# Side-chain swaps in a nanobody against UPF0102 protein GH816_06455

The starting design is a 124-residue nanobody modelled against the UPF0102 protein GH816_06455 from Pseudomonadota. All structures and binding effects described here are computed, and none is an experimental finding.

Target sequence: MPSRQQLRGLWAQQRAKDHLVSQGLRFIAENVGYRCGELDLIMADGDGLVFVEVRWRLSSRFGGALASVTRSKRQRLIRAAQCYLAATHLGRDRMAGLVAARFDVVGVEPEGLVWVPNAFGLDHDALGVRSL

Starting nanobody: QVQLQESGGGLVQTGGSLRLSCKASGRTSGIVGMAWSRQAPGKQREFVASIDWSDGSTYYSGSVKGRFTVSRDNAKETVYLQMNDLKPEDSAVYYCAAARKRSGPGGYVTIAYWGRGTQVTVSS

The two are predicted to dock like this:
Amino acid sequence: MPSRQQLRGLWAQQRAKDHLVSQGLRFIAENVGYRCGELDLIMADGDGLVFVEVRWRLSSRFGGALASVTRSKRQRLIRAAQCYLAATHLGRDRMAGLVAARFDVVGVEPEGLVWVPNAFGLDHDALGVRSL
Amino acid sequence: QVQLQESGGGLVQTGGSLRLSCKASGRTSGIVGMAWSRQAPGKQREFVASIDWSDGSTYYSGSVKGRFTVSRDNAKETVYLQMNDLKPEDSAVYYCAAARKRSGPGGYVTIAYWGRGTQVTVSS
């Protein structure tokens, strides 16, 4: 059964999803778990794949959202994204070589939302991911 | 439009210090904060530090907390990153970024501008 903290995370994630849809991204999946890690949201931005980490912050602005995604958390997220790409029919060889992918961070606060597109990439070439 | 220009990078020995600066020019009135990120070869870009315009709050990644200090000079629209006790793993291109509040449906804050970066190399 979800805890109070899990319920707050689900609310923040829904707000993040609604915001990204309003900005033209398409929803693909959420709460996708692997032994190597979990992905909060998976979205499409045109032909590009966007993995979204959602952070709930009560008092922080953009800096708090960014600081909350630690080095170890980034590495787990990257591994989870790689697991996702490997697990899809089209994802193993073709998606990894043909589709731009990026990570976005969305911080949700009672007073507003912070969206950091392309906060970090999936690999070397992900740094050249198309801007929104 | 806003242009960000970093400076102050270079080669330094382990344990040394450097101060980076980032000057914002152009239409700066909409900026709500500035941040530093860095990227080493073969690594993902990572957050280093930020400063919020509204209340001066600062944030640091765990890897630099206690060694780096971000500060602002309002008179020159400049942000500094003081880097002390530098280590080889701090070697990277350091990027300045500026956040702005976007008006429109569901107004939000985003990183809207990035600098070209300045190289920091820490030798052992």

Numbering is sequential along each chain, not by antibody convention. The binder's CDR3 runs along a target strand, with Val109 hydrogen-bonding backbone to backbone with target Leu113 and Trp115. Binder Ser50, Ala99 and Ile111 surround target Phe62. In the framework, Phe47 rests on target Leu66 and Ala67, and Glu46 forms salt bridges with target Arg71 and Arg74.

Each mutant is built on and compared with the current lead, initially the starting design. Swaps are in the binder and are kept only when the mutant takes the lead.

## p.Tyr59Trp and p.Tyr108His

Predicted affinity decreases sharply. Tyr59 in CDR2 ordinarily covers target Gly63 and Gly64, while Tyr108 in CDR3 meets target His19, Gln23, Leu113 and Trp115. The mutant cannot be placed reliably, and neither swap can be singled out.

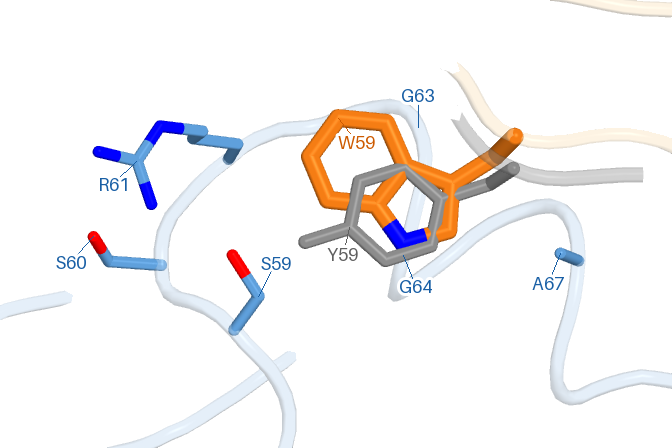
The p.Tyr59Trp swap near target Arg61, Gly63 and Gly64, with the old side chain gray, the new one orange and the target blue. In every panel, a dashed line is a polar contact in that particular model; a bond that most other predictions lack is treated as absent in the text.

## p.Val109Ala

This swap is computed to be highly unfavorable, and no dependable pose emerges. Alanine could make the same backbone bonds to target Leu113 and Trp115, so those contacts do not explain the result. Valine's greater preference for strand conformations may matter.

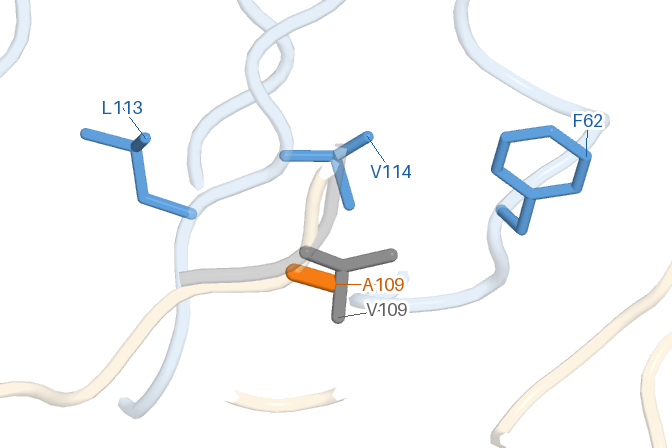
The p.Val109Ala swap with target Phe62, Leu113 and Val114.

## p.Thr110Trp

Predicted binding is weaker. In CDR3, Thr110 hydrogen-bonds to the backbone of target Trp115; tryptophan pairs with the strand and reaches target Ser60, Arg61, Phe62 and Val114. However, the binder shifts and Glu46 loses its salt bridge to target Arg71, which may offset the added packing.

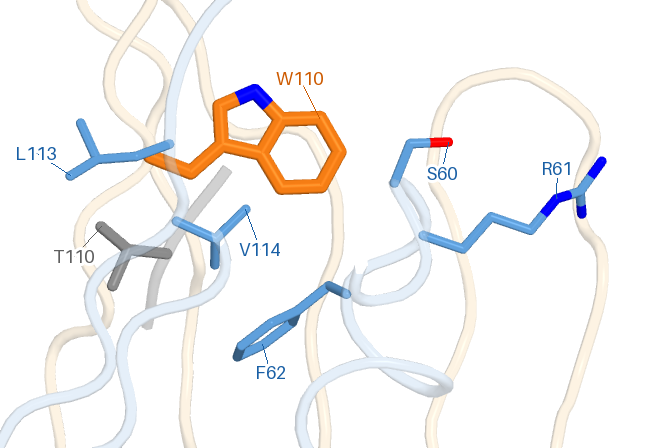
The p.Thr110Trp swap near target Arg61, Phe62 and Val114, with the old binder overlaid on the new pose.

## p.Tyr108Gln

The result is a large predicted gain, making this mutant the current lead. Residue 108 gives up its ring packing and its hydrogen bond to target Gln23 for a backbone bond with target Leu113.

The strand pairing slides: binder Thr110 now pairs with target Leu113 and Trp115, and binder Ala112 with target Trp115. Framework Arg45 also reaches target Phe120. The benefit probably comes from this new alignment more than from glutamine's own contacts.

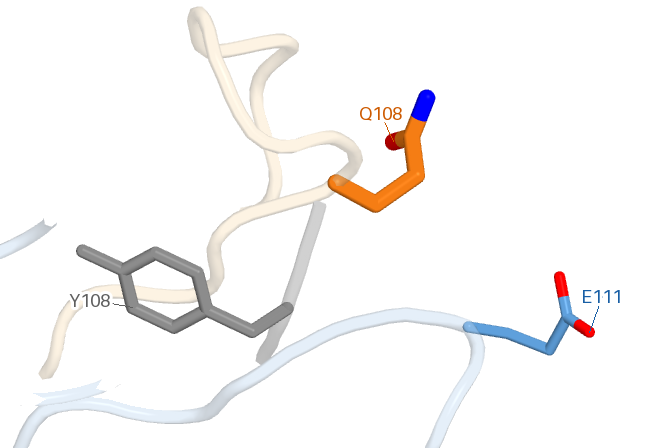
The p.Tyr108Gln swap beside target Glu111, with the old binder overlaid on the new pose.

## p.Gly33Ile and p.Gln108Ala

Together these swaps are predicted to be severely damaging. Gly33 in CDR1 only grazes target Phe62, and Gln108 holds target Leu113 through its backbone. Isoleucine might crowd the CDR1 site, but the mutant's position is too uncertain to tell.

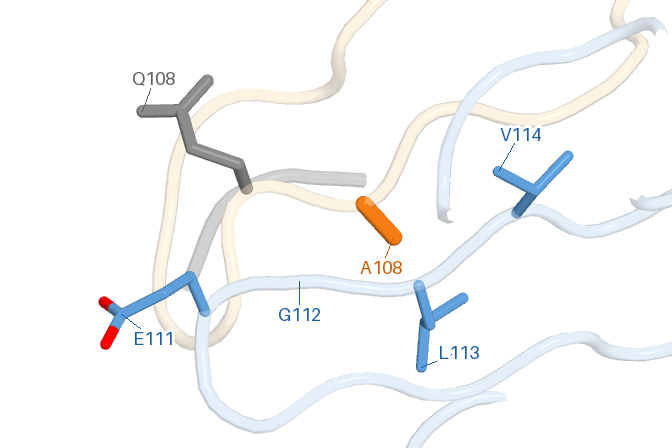
The p.Gln108Ala swap near target Glu111 to Val114, with the mutant overlaid on the earlier pose.

## p.Ala99Met, p.Thr110Met and p.Ala112Trp

Predicted binding is much weaker, with no trustworthy pose. Both CDR3 alanines normally touch target Phe62, and Thr110 lies against target Val114. Enlarging all three may overfill this region.

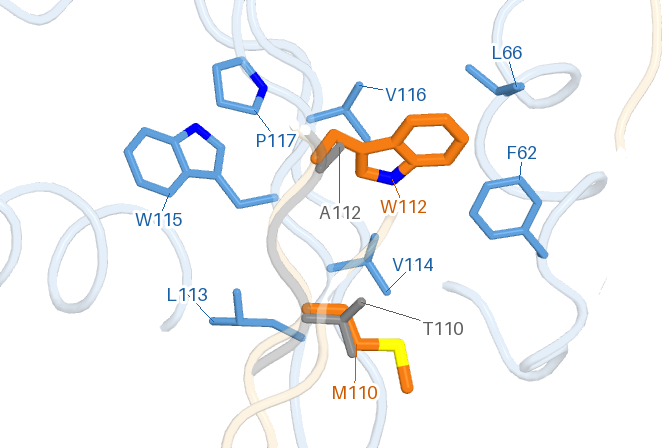
The p.Ala112Trp and p.Thr110Met swaps near target Phe62, Leu66 and Leu113 to Pro117.

## p.Ala112Trp

Alone, this swap gives a predicted loss. Tryptophan keeps alanine's contacts with target Phe62, Trp115 and Val116 and adds target Leu66. Binder Arg45, however, lets go of target Phe120 and Gly121, suggesting that the ring fits at a cost elsewhere.

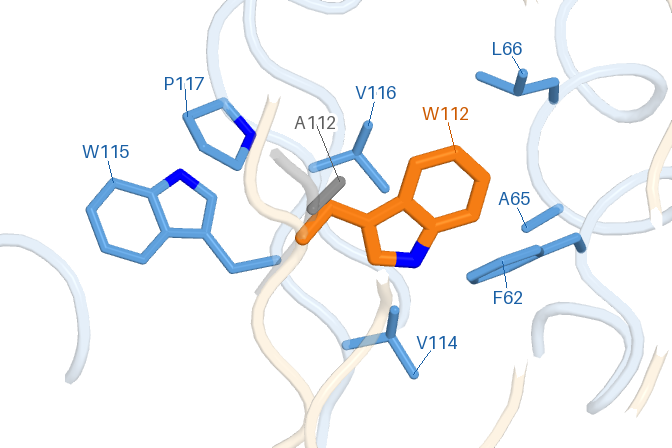
The p.Ala112Trp swap among target Phe62, Leu66 and Val116.

## p.Ser50Pro, p.Ser57Tyr and p.Ala99Pro

Predicted affinity falls steeply. The original residues lie by target Arg61 to Gly63, whereas all three replacements meet target Trp11 in a different pose. Proline lacks a backbone NH, so two of them may distort the binder's strands.

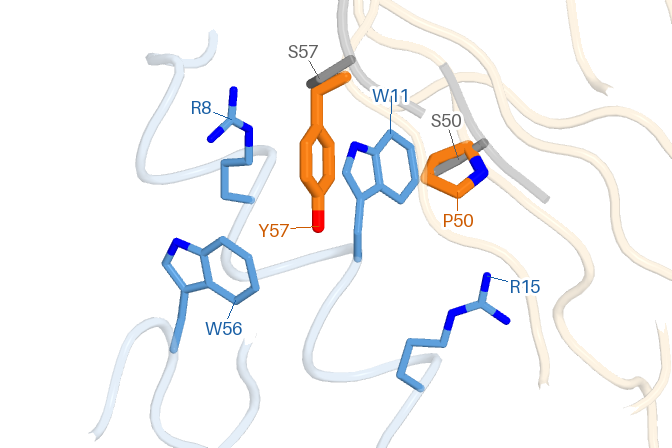
The p.Ser57Tyr and p.Ser50Pro swaps near target Arg8, Trp11 and Trp56, with the old binder overlaid on the new pose.

## p.Met34Leu, p.Arg102Lys and p.Ala112Asp

A large predicted loss follows, and the pose is unresolved. Met34 and Arg102 only brush target Phe62 and Gln23, respectively. Aspartate would put a charge against hydrophobic target Phe62 and Val116, a plausible cause that is not tested separately.

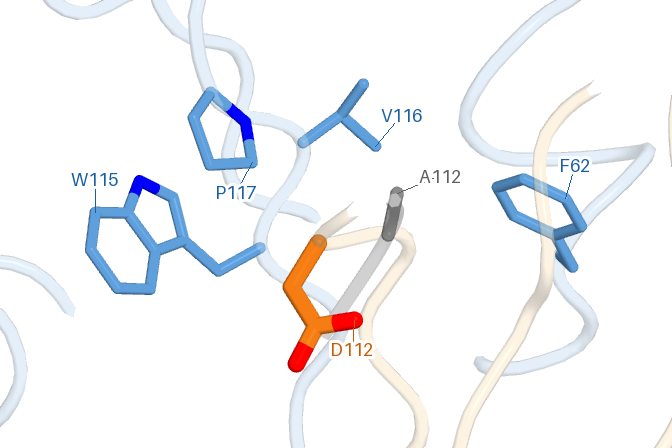
The p.Ala112Asp swap near target Phe62 and Val116, with the mutant overlaid on the earlier pose.

## p.Ser50Gly and p.Asp52Ser

This CDR2 pair is computed to be strongly unfavorable. Residue 50 loses its faint contact with target Gly63, and serine cannot replace the salt bridge from Asp52 to target Arg61. Binder Trp114 also leaves target Leu66, so the disturbance spreads beyond CDR2.

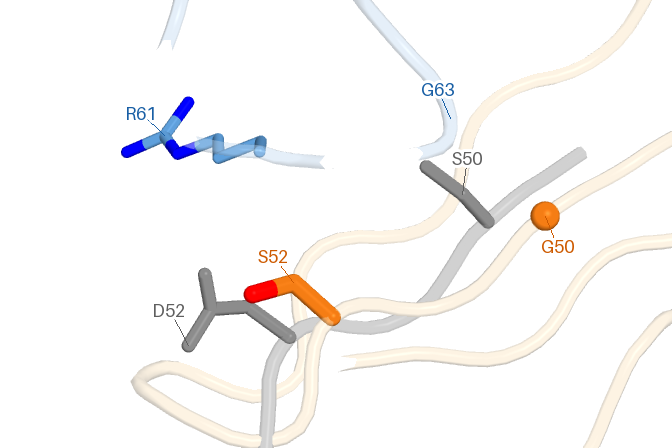
The p.Asp52Ser and p.Ser50Gly swaps with target Arg61 and Gly63.

## p.Asp52Ser and p.Gly106Asn

Predicted affinity decreases. Asn106 in CDR3 preserves glycine's backbone bond to target Arg15, while Ser52 makes no lasting target contact. The missing salt bridge to target Arg61, shared with the previous mutant, is the likelier cause.

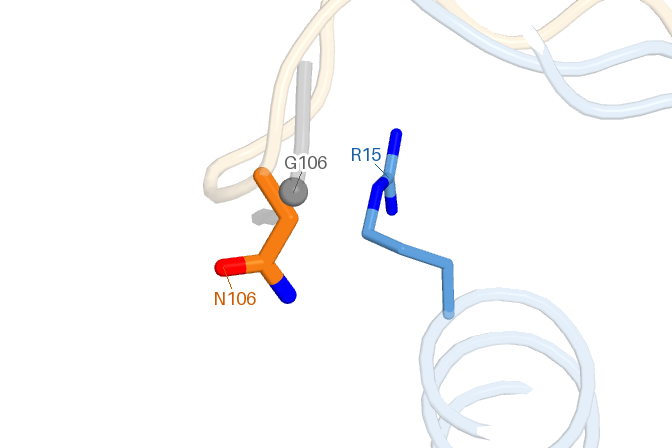
The p.Gly106Asn swap beside target Arg15.

## p.Ser57Glu and p.Val109Arg

These swaps are predicted to be damaging. Glu57 turns a hydrogen bond with target Arg61 into a salt bridge. Arg109 keeps valine's packing on target His19 and Leu113 and hydrogen-bonds to the histidine. Yet binder Arg45 and Trp114 lose contacts, perhaps outweighing these additions.

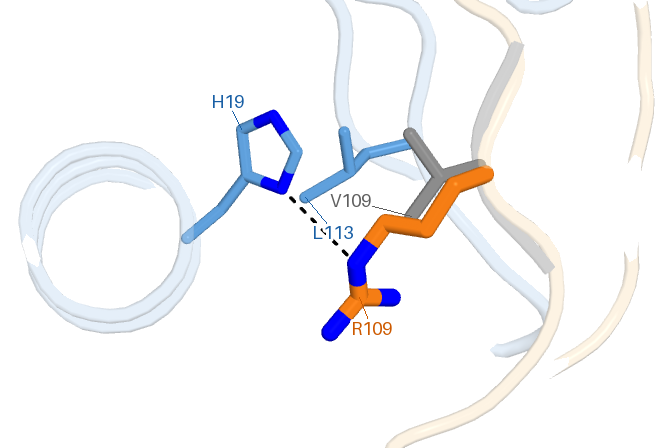
The p.Val109Arg swap with target His19 and Leu113.

## p.Ala99Gly and p.Ala112Trp

Predicted binding is stronger, and this mutant becomes the current lead. Gly99 retreats from target Phe62, while Trp112 covers target Phe62, Gly63, Leu66 and Val116. Binder Val32 and Ser50 also engage that phenylalanine.

Since Trp112 alone gives a predicted loss, Gly99 makes the difference here, possibly by leaving room for the rings to settle. Glycine is not tested alone.

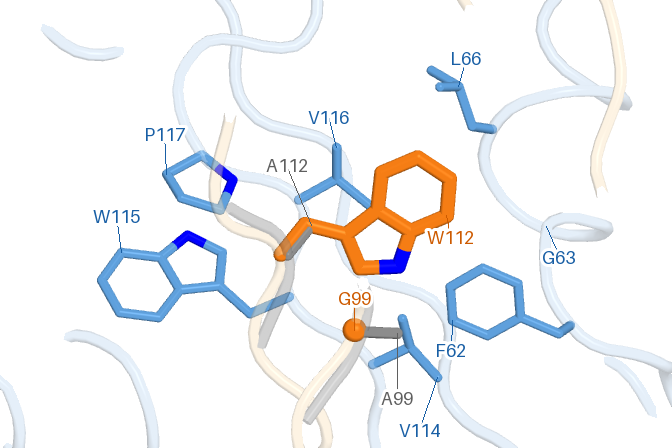
The p.Ala112Trp and p.Ala99Gly swaps near target Phe62, Gly63, Leu66 and Val116.

## p.Tyr59His, p.Gln108Tyr and p.Trp112Tyr

The combination is predicted to be advantageous and takes over as the current lead. His59 gives up target Ala67 but adds a hydrogen bond to target Arg61. Tyr112 retains most of tryptophan's packing, adds target Val114 and hydrogen-bonds to the backbone of target Gly63.

With the strand realigned, the restored Tyr108 meets target Glu109, Glu111 and Gly112 instead of its original partners. All three swaps add hydrogen bonds, and their contributions cannot be separated.

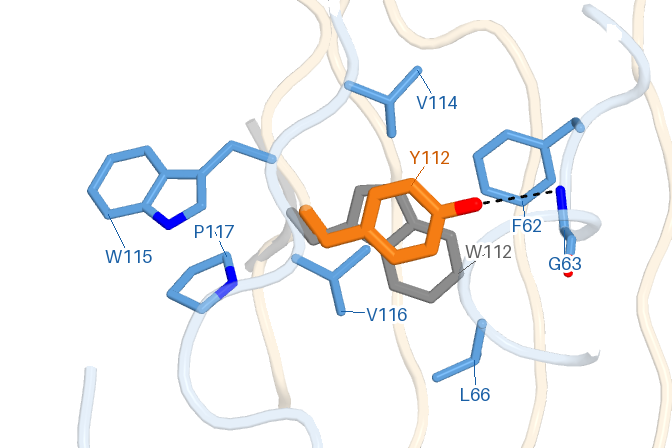
The p.Trp112Tyr swap among target Phe62, Gly63, Leu66, Val114 and Val116.

## p.Gly33Trp, p.Val109Trp and p.Ile111Val

Predicted affinity drops heavily, and no reliable complex forms. In the current lead, Gly33 skims target Phe62, Val109 lies on target His19 and Leu113, and Ile111 rests on target Trp115. The two tryptophans may be too bulky.

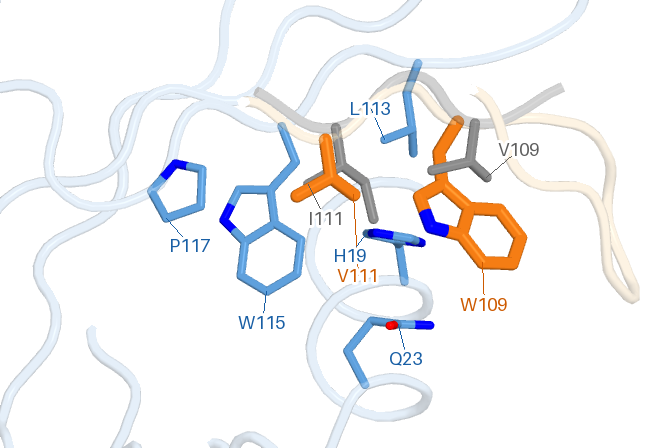
The p.Val109Trp and p.Ile111Val swaps near target His19, Leu113 and Trp115.

## p.Asp52Gln

This swap is predicted to be tolerated, with essentially no change, and is not kept. Asp52 now packs against target Phe62 and hydrogen-bonds to its backbone. Glutamine does both, so the charge appears dispensable in this arrangement.

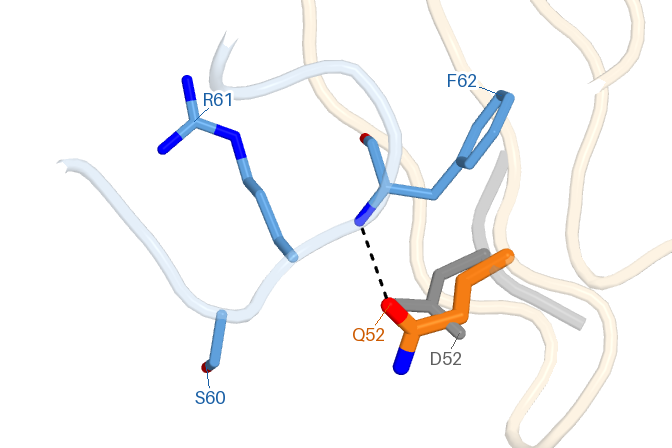
The p.Asp52Gln swap beside target Ser60, Arg61 and Phe62.

## p.His59Tyr, p.Thr110Phe and p.Tyr112Pro

The predicted loss is large. The pose shifts, Tyr59 leaves target Arg61, and Phe110 gains packing but no longer pairs with target Leu113. Pro112 touches only target Phe62 and, lacking an NH, probably interrupts the pairing with target Trp115.

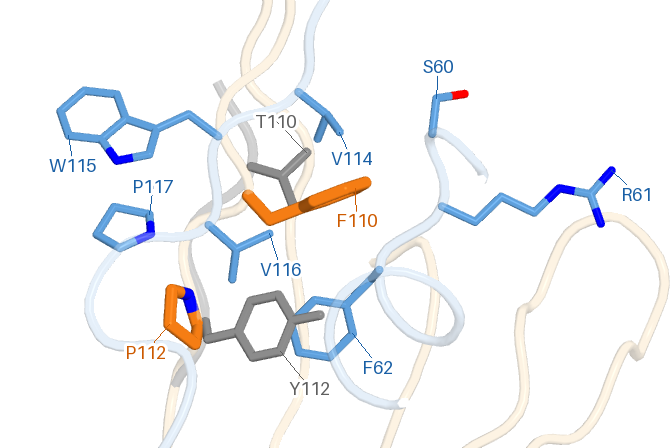
The p.Thr110Phe and p.Tyr112Pro swaps near target Phe62 and Val114 to Pro117, with the old binder overlaid on the new pose.

## p.Tyr112Ala

Predicted binding weakens. Alanine keeps the backbone pairing but loses target Leu66, Val114 and the hydrogen bond to target Gly63. Binder Val32 and Asp52 also release target Phe62. This single swap indicates that the tyrosine side chain contributes in its own right.

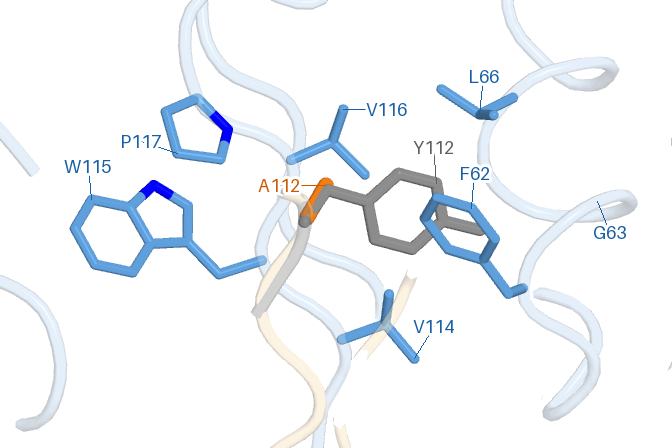
The p.Tyr112Ala swap among target Phe62, Gly63, Leu66 and Val114.

## The final design and what the target favors

The best design overall is the p.Tyr59His, p.Gln108Tyr and p.Trp112Tyr mutant. Its net changes from the start are p.Tyr59His, p.Ala99Gly and p.Ala112Tyr. Its interface is confidently modelled, and predicted binding is much stronger than at the start.

Final nanobody: QVQLQESGGGLVQTGGSLRLSCKASGRTSGIVGMAWSRQAPGKQREFVASIDWSDGSTHYSGSVKGRFTVSRDNAKETVYLQMNDLKPEDSAVYYCAAGRKRSGPGGYVTIYYWGRGTQVTVSS

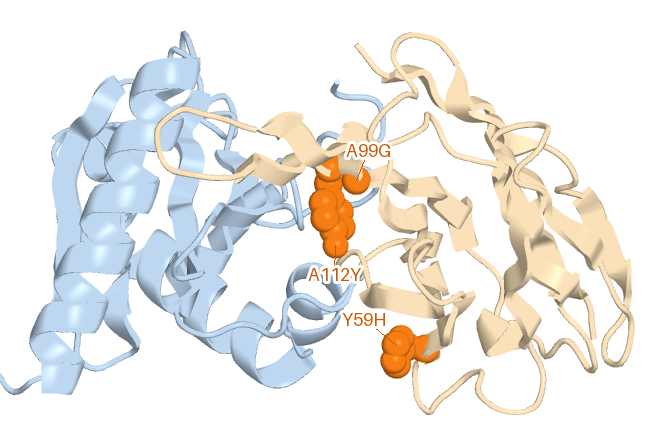
The whole final complex, with the target pale blue, the binder pale orange and side chains that differ from the start as orange spheres.

The predictions favor a CDR3 that pairs with the target strand through the backbones of binder residues 108, 110 and 112. Modest strand-forming side chains suit the middle: Val109 on target His19 and Leu113, Thr110 on target Val114 and Ile111 on target Trp115.

Around target Phe62 and Leu66, they favor an aromatic residue at binder position 112, ideally tyrosine, accompanied by Gly99. Binder position 52 accepts aspartate or glutamine, while His59 offers a hydrogen bond to target Arg61. Framework Arg45, Glu46, Phe47 and Trp114 complete the interface at target Phe120, Arg71 and Leu66.

The predictions disfavor alanine at binder position 109 and tryptophan at 110. Less certainly, because they appear only in combinations, they disfavor bulk at 33, serine at 52, proline in the binding strands and charge at 112. Extra local contacts often accompany a predicted loss when contacts elsewhere give way.